Researcher: The target is a type II toxin-antitoxin system mRNA interferase toxin of the RelE/StbE family, from the DPANN group.

Target sequence: MHGLIVEDAAERFLKKLDRHEQERVVAKLEDLQKNPRLGKPLVGNLAGLWELRVGSLRAIYKVVEQELVILVLDLDYRKRVFGRKWKKRKR

Starting nanobody: EVQLVESGGGLVQPGRSLTLSCAASGSFFRFNLYGWYRQAPGKQRELVAAITSAGAKYADSVKGRFTISRDNAKNSIYLQMNSLRPEDTALYYCARISKSADGRDYWGQGTQVTVSS

Structure prediction before any mutation:
Amino acid sequence: MHGLIVEDAAERFLKKLDRHEQERVVAKLEDLQKNPRLGKPLVGNLAGLWELRVGSLRAIYKVVEQELVILVLDLDYRKRVFGRKWKKRKR
Amino acid sequence: EVQLVESGGGLVQPGRSLTLSCAASGSFFRFNLYGWYRQAPGKQRELVAAITSAGAKYADSVKGRFTISRDNAKNSIYLQMNSLRPEDTALYYCARISKSADGRDYWGQGTQVTVSS
């Protein structure tokens, strides 16, 4: 089982969600701890990162195997996550 | 907003024990990396112990003597310090540490531990 670290950007967004949405995200993050490959690996300039889908939301995460931790780097609606900080580039 | 408040420091004799506590404010406590750091006068701050949901890590100088733990219900982190030595004298800080390049670390104000006969 991996440790989970929700970084500041993801935590700030998670705090804004209503309780029902928070519980849904938390449940999905707990599933991620059991299976770090639950999400979809990203490619190109984002290689080494992963995308976890929670309804209309996306979490960007990284698996640090030598420390047995998952870093949840960002959480937002899909368009906003990939529109600015985690822009996908052509291959 | 994250606030960290340490307590439990004091003056103790060599060979004795002391428990430090750190109360963390904020939500989602169990999803964060916490650690104890210490800084002796004239020296750089150094890691003592760190904890995540996956377990704990220790500096070589404290292995077998110190134990880090946490209580998710109380949003608290503890450092049990056994077999204290004069070289353990320092200002002890609780911290929440980011592992991302653009993340922020959060630090308490520190609690003094002095080991002297």
């Amino acid at each position: 089982m991996h440790g989970l670290i929700v970084e500041d950007a993801a935590e700030r967004f998670l705090k804004k969600l209503d309780r029902h949405e928070q519980e849904r995200v938390v449940a999905k993050l707990e599933d991620l701890q059991k299976n770090p490959r639950l999400g979809k690996p990203l490619v190109g300039n984002l290689a080494g990162l992963w995308e976890l889908r929670v309804g209309s939301l996306r979490a960007i995460y990284k698996v640090v195997e030598q420390e047995l931790v998952i870093l949840v780097l960002d959480l937002d609606y899909r368009k906003r996550v990939f529109g600015r900080k985690w822009k996908k580039r052509k291959r | 907003e994250v606030q960290l408040v340490e307590s439990g420091g004091g003056l103790v004799q060599p060979g004795r024990s002391l428990t430090l506590s750190c109360a963390a404010s904020g939500s989602f406590f169990r999803f964060n990396l916490y650690g104890w750091y210490r800084q002796a006068p004239g020296k750089q701050r150094e890691l003592v112990a760190a904890i995540t949901s996956a377990g704990a890590k220790y500096a070589d100088s404290v292995k077998g003597r110190f134990t880090i733990s946490r209580d998710n219900a109380k949003n608290s982190i503890y450092l049990q310090m056994n077999s204290l030595r004069p070289e353990d004298t320092a200002l002890y800080y609780c911290a929440r540490i980011s592992k991302s390049a653009d993340g922020r670390d959060y630090w308490g104000q520190g609690t003094q531990v002095t080991v002297s006969s």

Modeller: Every structure and binding effect described here is computed, not measured.

Researcher: Numbering each chain sequentially, with no antibody scheme, what does S53L in the binder's CDR2 do?

Modeller: It is predicted to weaken binding greatly. Binder S53 hydrogen-bonds to target Q33 and the backbone of target L4. Leucine is bulkier and has no hydroxyl, so it probably fits this polar spot poorly, though the variant cannot be placed reliably. The starting design remains the reference.

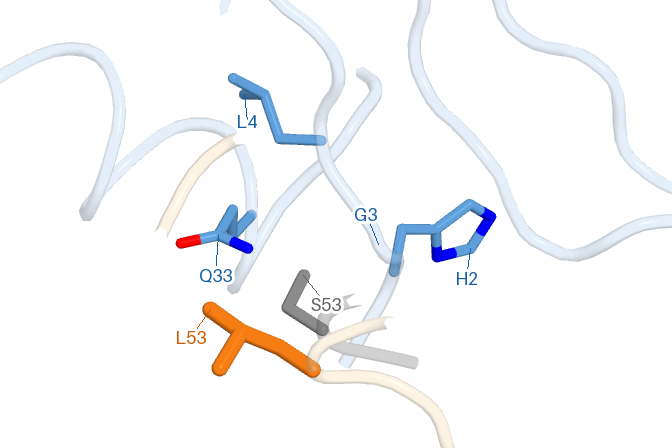
S53L near target H2, G3, L4 and Q33, with the old side chain gray, the new one orange and target residues blue. Each close-up shows one of several predicted models, with close polar atoms joined by dashes; some don't hold up in repeat predictions, and the text doesn't count them.

Researcher: What about F28Y in CDR1?

Modeller: Computed binding stays about level. The phenylalanine rests against target L14 and K15, while tyrosine finds no lasting contact. That packing therefore seems dispensable. The reference keeps F28.

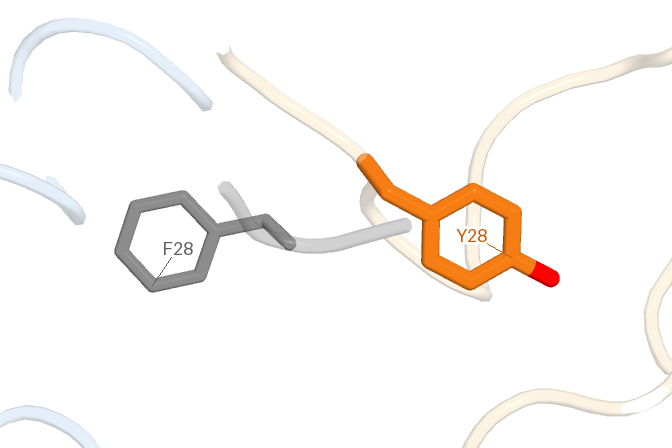
F28Y, with the old binder laid onto the new pose.

Researcher: How does F28W+F31M+S100R fare?

Modeller: Computed binding goes down sharply. Besides replacing F28, this step alters binder F31, which lies against target L4, V6 and V26 and bonds backbone to backbone with V6. It also replaces S100 in CDR3, which touches target E7. The variant has no dependable pose, and no single substitution can be blamed. None is kept.

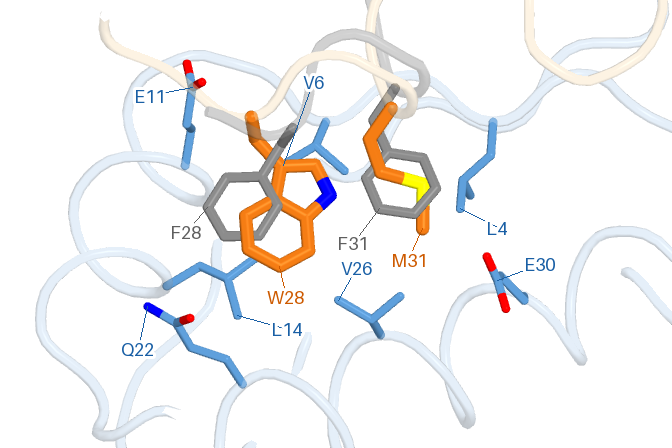
F31M and F28W among target L4, V6, E11, L14, Q22, V26 and E30.

Researcher: And R104K in CDR3?

Modeller: It is expected to make little difference. Binder R104 has a backbone hydrogen bond to target D8, whereas lysine, also positive, only grazes that residue. The bond appears to contribute little, and the reference stands.

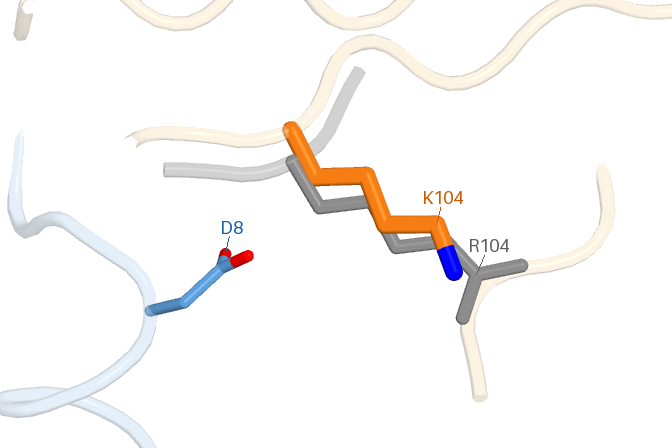
R104K beside target D8.

Researcher: What happens with K57H in CDR2?

Modeller: Predicted binding is essentially unchanged. Binder K57 only brushes target E67, and histidine has no consistent partner, so there is probably little attraction to lose. The substitution is not kept.

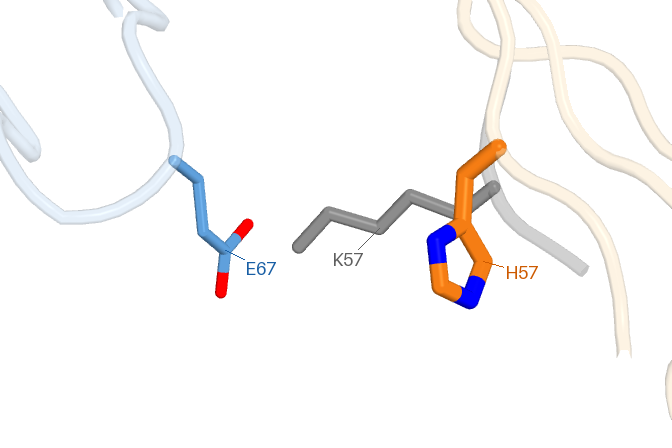
K57H beside target E67.

Researcher: What does L33R do in CDR1?

Modeller: It is expected to hurt. Binder L33 sits against target I5, a pairing of hydrophobic side chains. A long, charged arginine is plausibly a poor partner for I5, although its placement is too uncertain to describe. Leucine stays.

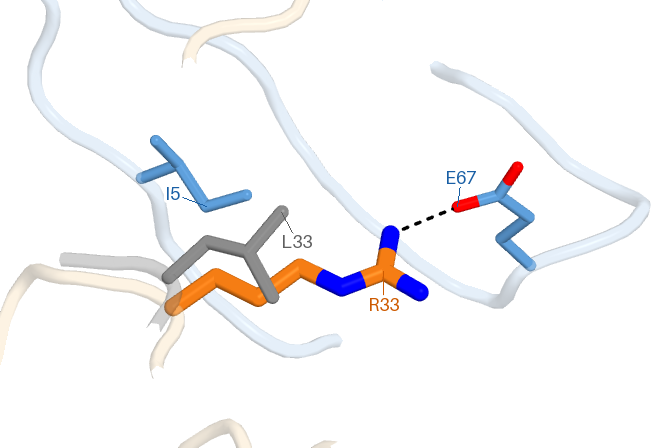
L33R near target I5 and E67.

Researcher: Back in CDR3, how about R104H?

Modeller: Computed binding hardly moves. Like lysine, histidine gives up the backbone hydrogen bond and merely skims target D8. Since histidine is mostly neutral, a positive charge also seems unnecessary here. The reference is unchanged.

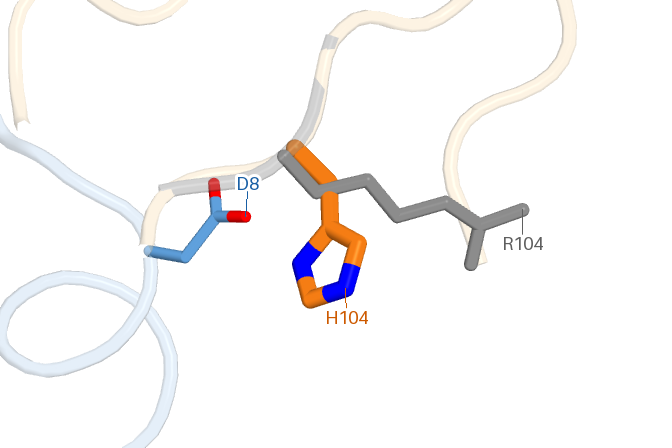
R104H beside target D8.

Researcher: And S100A in the same loop?

Modeller: It is predicted to strengthen binding. Serine lies against target E7, and alanine keeps that contact while adding a backbone hydrogen bond to it. Elsewhere, binder S27 comes against target K15. Alanine's methyl group cannot hydrogen-bond, so it may instead help the loop's backbone settle against E7. This design becomes the reference.

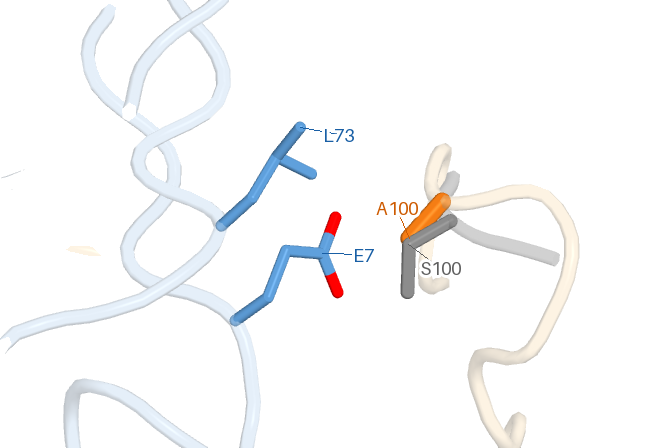
S100A near target E7 and L73.

Researcher: What comes of R30K+F31M+K99Y?

Modeller: Computed binding goes down a long way. In CDR1, K30 preserves arginine's salt bridge to target E30, and M31 keeps phenylalanine's contacts while reaching target L29. In CDR3, Y99 retains the backbone bond to target E7 and the packing with L71, and adds target V69, but loses lysine's salt bridge to target E67.

Elsewhere, binder K57 picks up a bridge to that glutamate, and binder F28 meets target E11 and V26. Binder S27 leaves target K15, and binder N32 loses its bond to the backbone of target V6. Removing the charge at position 99 may matter, but this step cannot separate the causes. The combination is dropped.

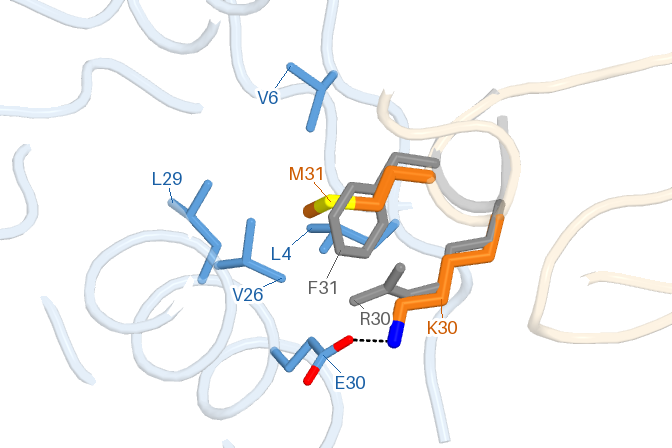
F31M and R30K among target L4, V6, V26, L29 and E30.

Researcher: What does F31M do alone?

Modeller: It leaves predicted binding about where it is. Methionine covers target L4, V6 and V26, adds L29 and keeps the backbone pairing with V6. Again binder F28 gains target E11 and V26, while binder S27 loses target K15. This hydrophobic patch apparently accepts a flexible chain as well as a ring, so the previous loss probably involves R30K, K99Y or their interplay with M31. The reference keeps F31.

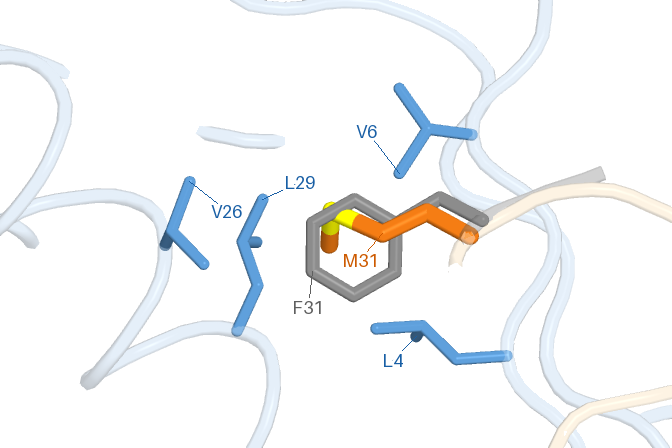
F31M among target L4, V6, V26 and L29.

Researcher: How about R96K in CDR3?

Modeller: Computed binding goes up. Both arginine and lysine form salt bridges with target D8 and E11, so the contacts do not explain the gain. Lysine's compact charged tip may simply fit this acidic pair better. K96 joins A100 in the reference.

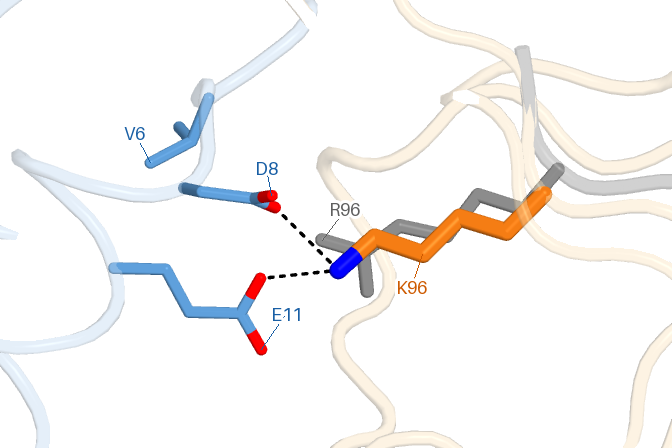
R96K near target V6, D8 and E11.

Researcher: What is the effect of A56T+K96R+A100S?

Modeller: It is expected to hurt badly. Position 56 in CDR2 has no stable target contact with either side chain. Binder R96 still bridges target D8 and E11. Binder S100 touches and hydrogen-bonds to target E7, but without alanine's backbone bond, and binder A54 gains contact with target H2. Undoing both earlier gains is the likeliest cause, although A56T is not tested alone. The reference holds.

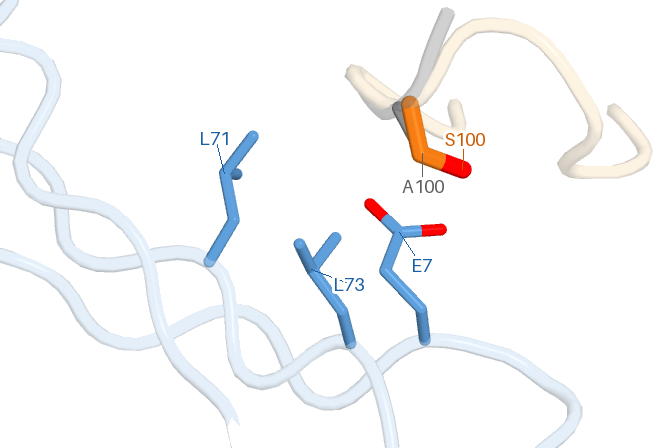
A100S near target E7, L71 and L73.

Researcher: And A100R?

Modeller: That is predicted to weaken binding. Arginine lies against target E7 and reaches L73, but the backbone bond to E7 disappears, as does the salt bridge from binder D102 to target K85. The large side chain may shift CDR3, costing more than its extra packing returns. Alanine stays.

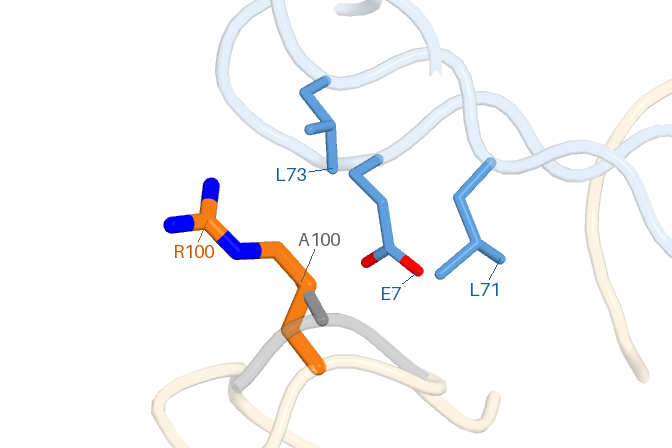
A100R near target E7, L71 and L73.

Researcher: What about S27W+F28K+S53T, across CDR1 and CDR2?

Modeller: Computed binding is much the same. In the current reference, binder S27 hydrogen-bonds to target E11, while tryptophan instead lies across target E11, L14 and K15. Binder F28 by now only grazes E11, and lysine there finds no regular partner. Binder T53 keeps the bond to target Q33 but loses the one to the backbone of target L4. Gains and losses may cancel, and nothing is carried forward.

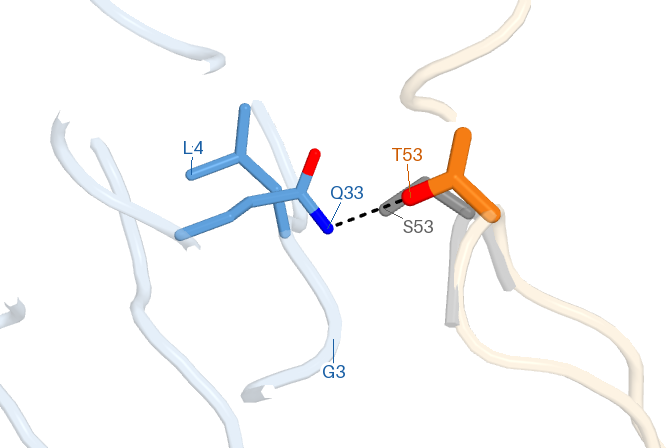
S53T near target G3, L4 and Q33.

Researcher: What does K96N do?

Modeller: Computed binding goes down steeply. Binder K96 pairs with target D8 and E11, and the asparagine variant settles into no trustworthy pose. Asparagine is short and neutral, whereas lysine and arginine both form the salt bridges, so this position probably needs reach and positive charge. The reference keeps lysine.

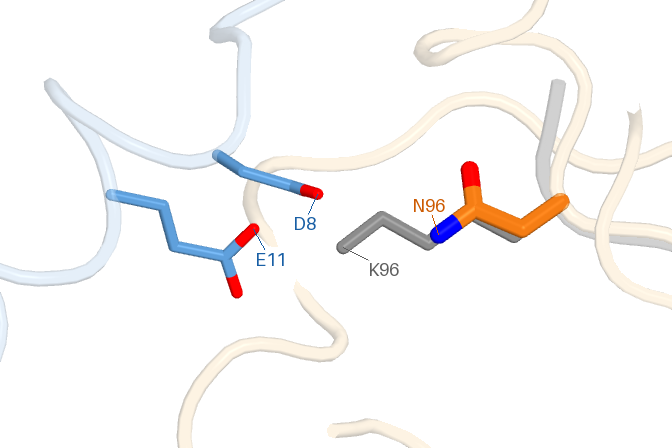
K96N near target D8 and E11, with the variant laid onto the earlier design's pose.

Researcher: How does N32Q+Y34F+A100S turn out?

Modeller: It is expected neither to help nor to hurt. In CDR1, N32 hydrogen-bonds to target E11 and the backbone of target V6, while Q32 here only brushes target L4 and E11. Binder position 34 has no persistent contact before or after, and binder F28 gains target Q22. This time S100 keeps both the packing and the backbone bond with target E7, suggesting that the bond matters more than alanine itself. The reference stays.

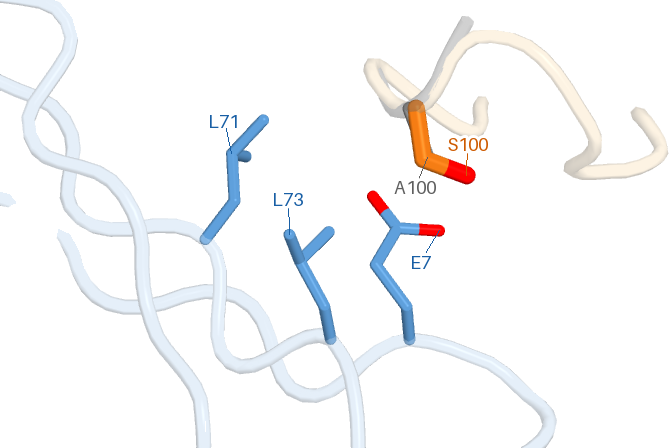
A100S beside target E7, L71 and L73.

Researcher: And S27T+N32Q+K99R?

Modeller: Together they are predicted to strengthen binding. Each keeps its predecessor's contacts. Binder T27 bonds to target E11, and Q32, unlike in the previous step, bonds to both E11 and the backbone of target V6. Binder R99 retains packing with target I5 and L71, the backbone bond to E7 and the salt bridge to E67.

The additions lie elsewhere: binder F28 makes a backbone hydrogen bond to target E11, and binder A54 meets target H2. These conservative substitutions may seat the loops better, but none can take the credit alone. All three enter the reference.

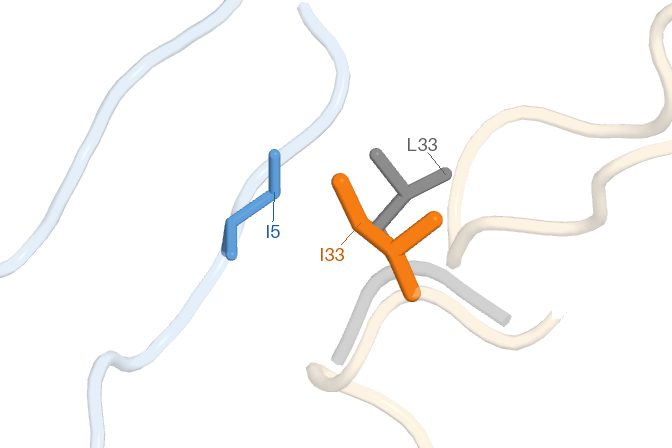
L33I beside target I5.



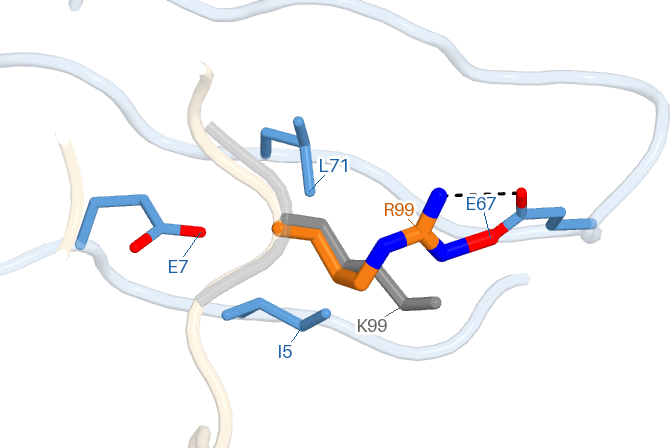
K99R near target I5, E7, E67 and L71.

Researcher: Where does L33I fit in?

Modeller: It comes just before S27T+N32Q+K99R, on the reference carrying only S100A+R96K, and it is expected to hurt. Leucine and isoleucine both rest against target I5, so the contacts do not explain the loss. Isoleucine branches closer to the backbone, and shape may matter here as well as hydrophobicity. Leucine is retained.

Researcher: Which design is best overall?

Modeller: The one carrying S27T+N32Q+R96K+K99R+S100A. Its computed binding is far better than the starting design's, and its interface is predicted with confidence.

Final sequence: EVQLVESGGGLVQPGRSLTLSCAASGTFFRFQLYGWYRQAPGKQRELVAAITSAGAKYADSVKGRFTISRDNAKNSIYLQMNSLRPEDTALYYCAKISRAADGRDYWGQGTQVTVSS

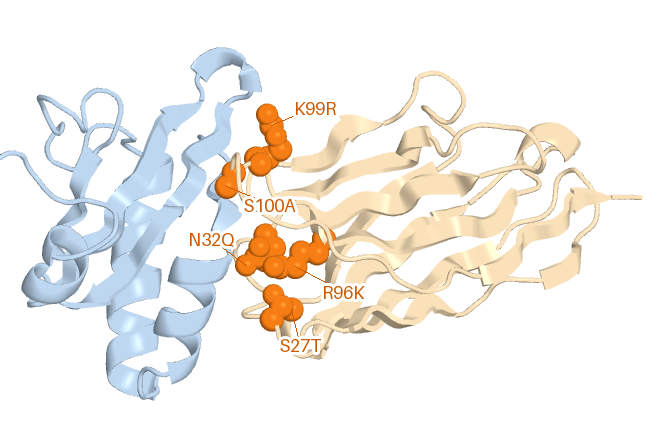
The final complex, with the target pale blue, the binder pale orange and side chains that differ from the start as orange spheres.

Researcher: What does this target want from a binder?

Modeller: The predictions favor hydrophobic packing and backbone hydrogen bonds along target L4 to E7, surrounded by complementary charges. On the binder, that means phenylalanine or methionine at 31, leucine at 33 and a small hydroxyl side chain at 53 for target Q33. Lysine is preferred at 96, facing target D8 and E11, with a small residue at 100, preferably alanine, allowing the backbone bond to target E7. The best design also pairs binder R30, R99 and D102 with target E30, E67 and K85, though these bridges are not tested individually.

Binder positions 28, 57 and 104 look tolerant of the single substitutions tried. The predictions argue against leucine at 53, arginine or isoleucine at 33, a short neutral residue at 96 and a bulky, charged one at 100.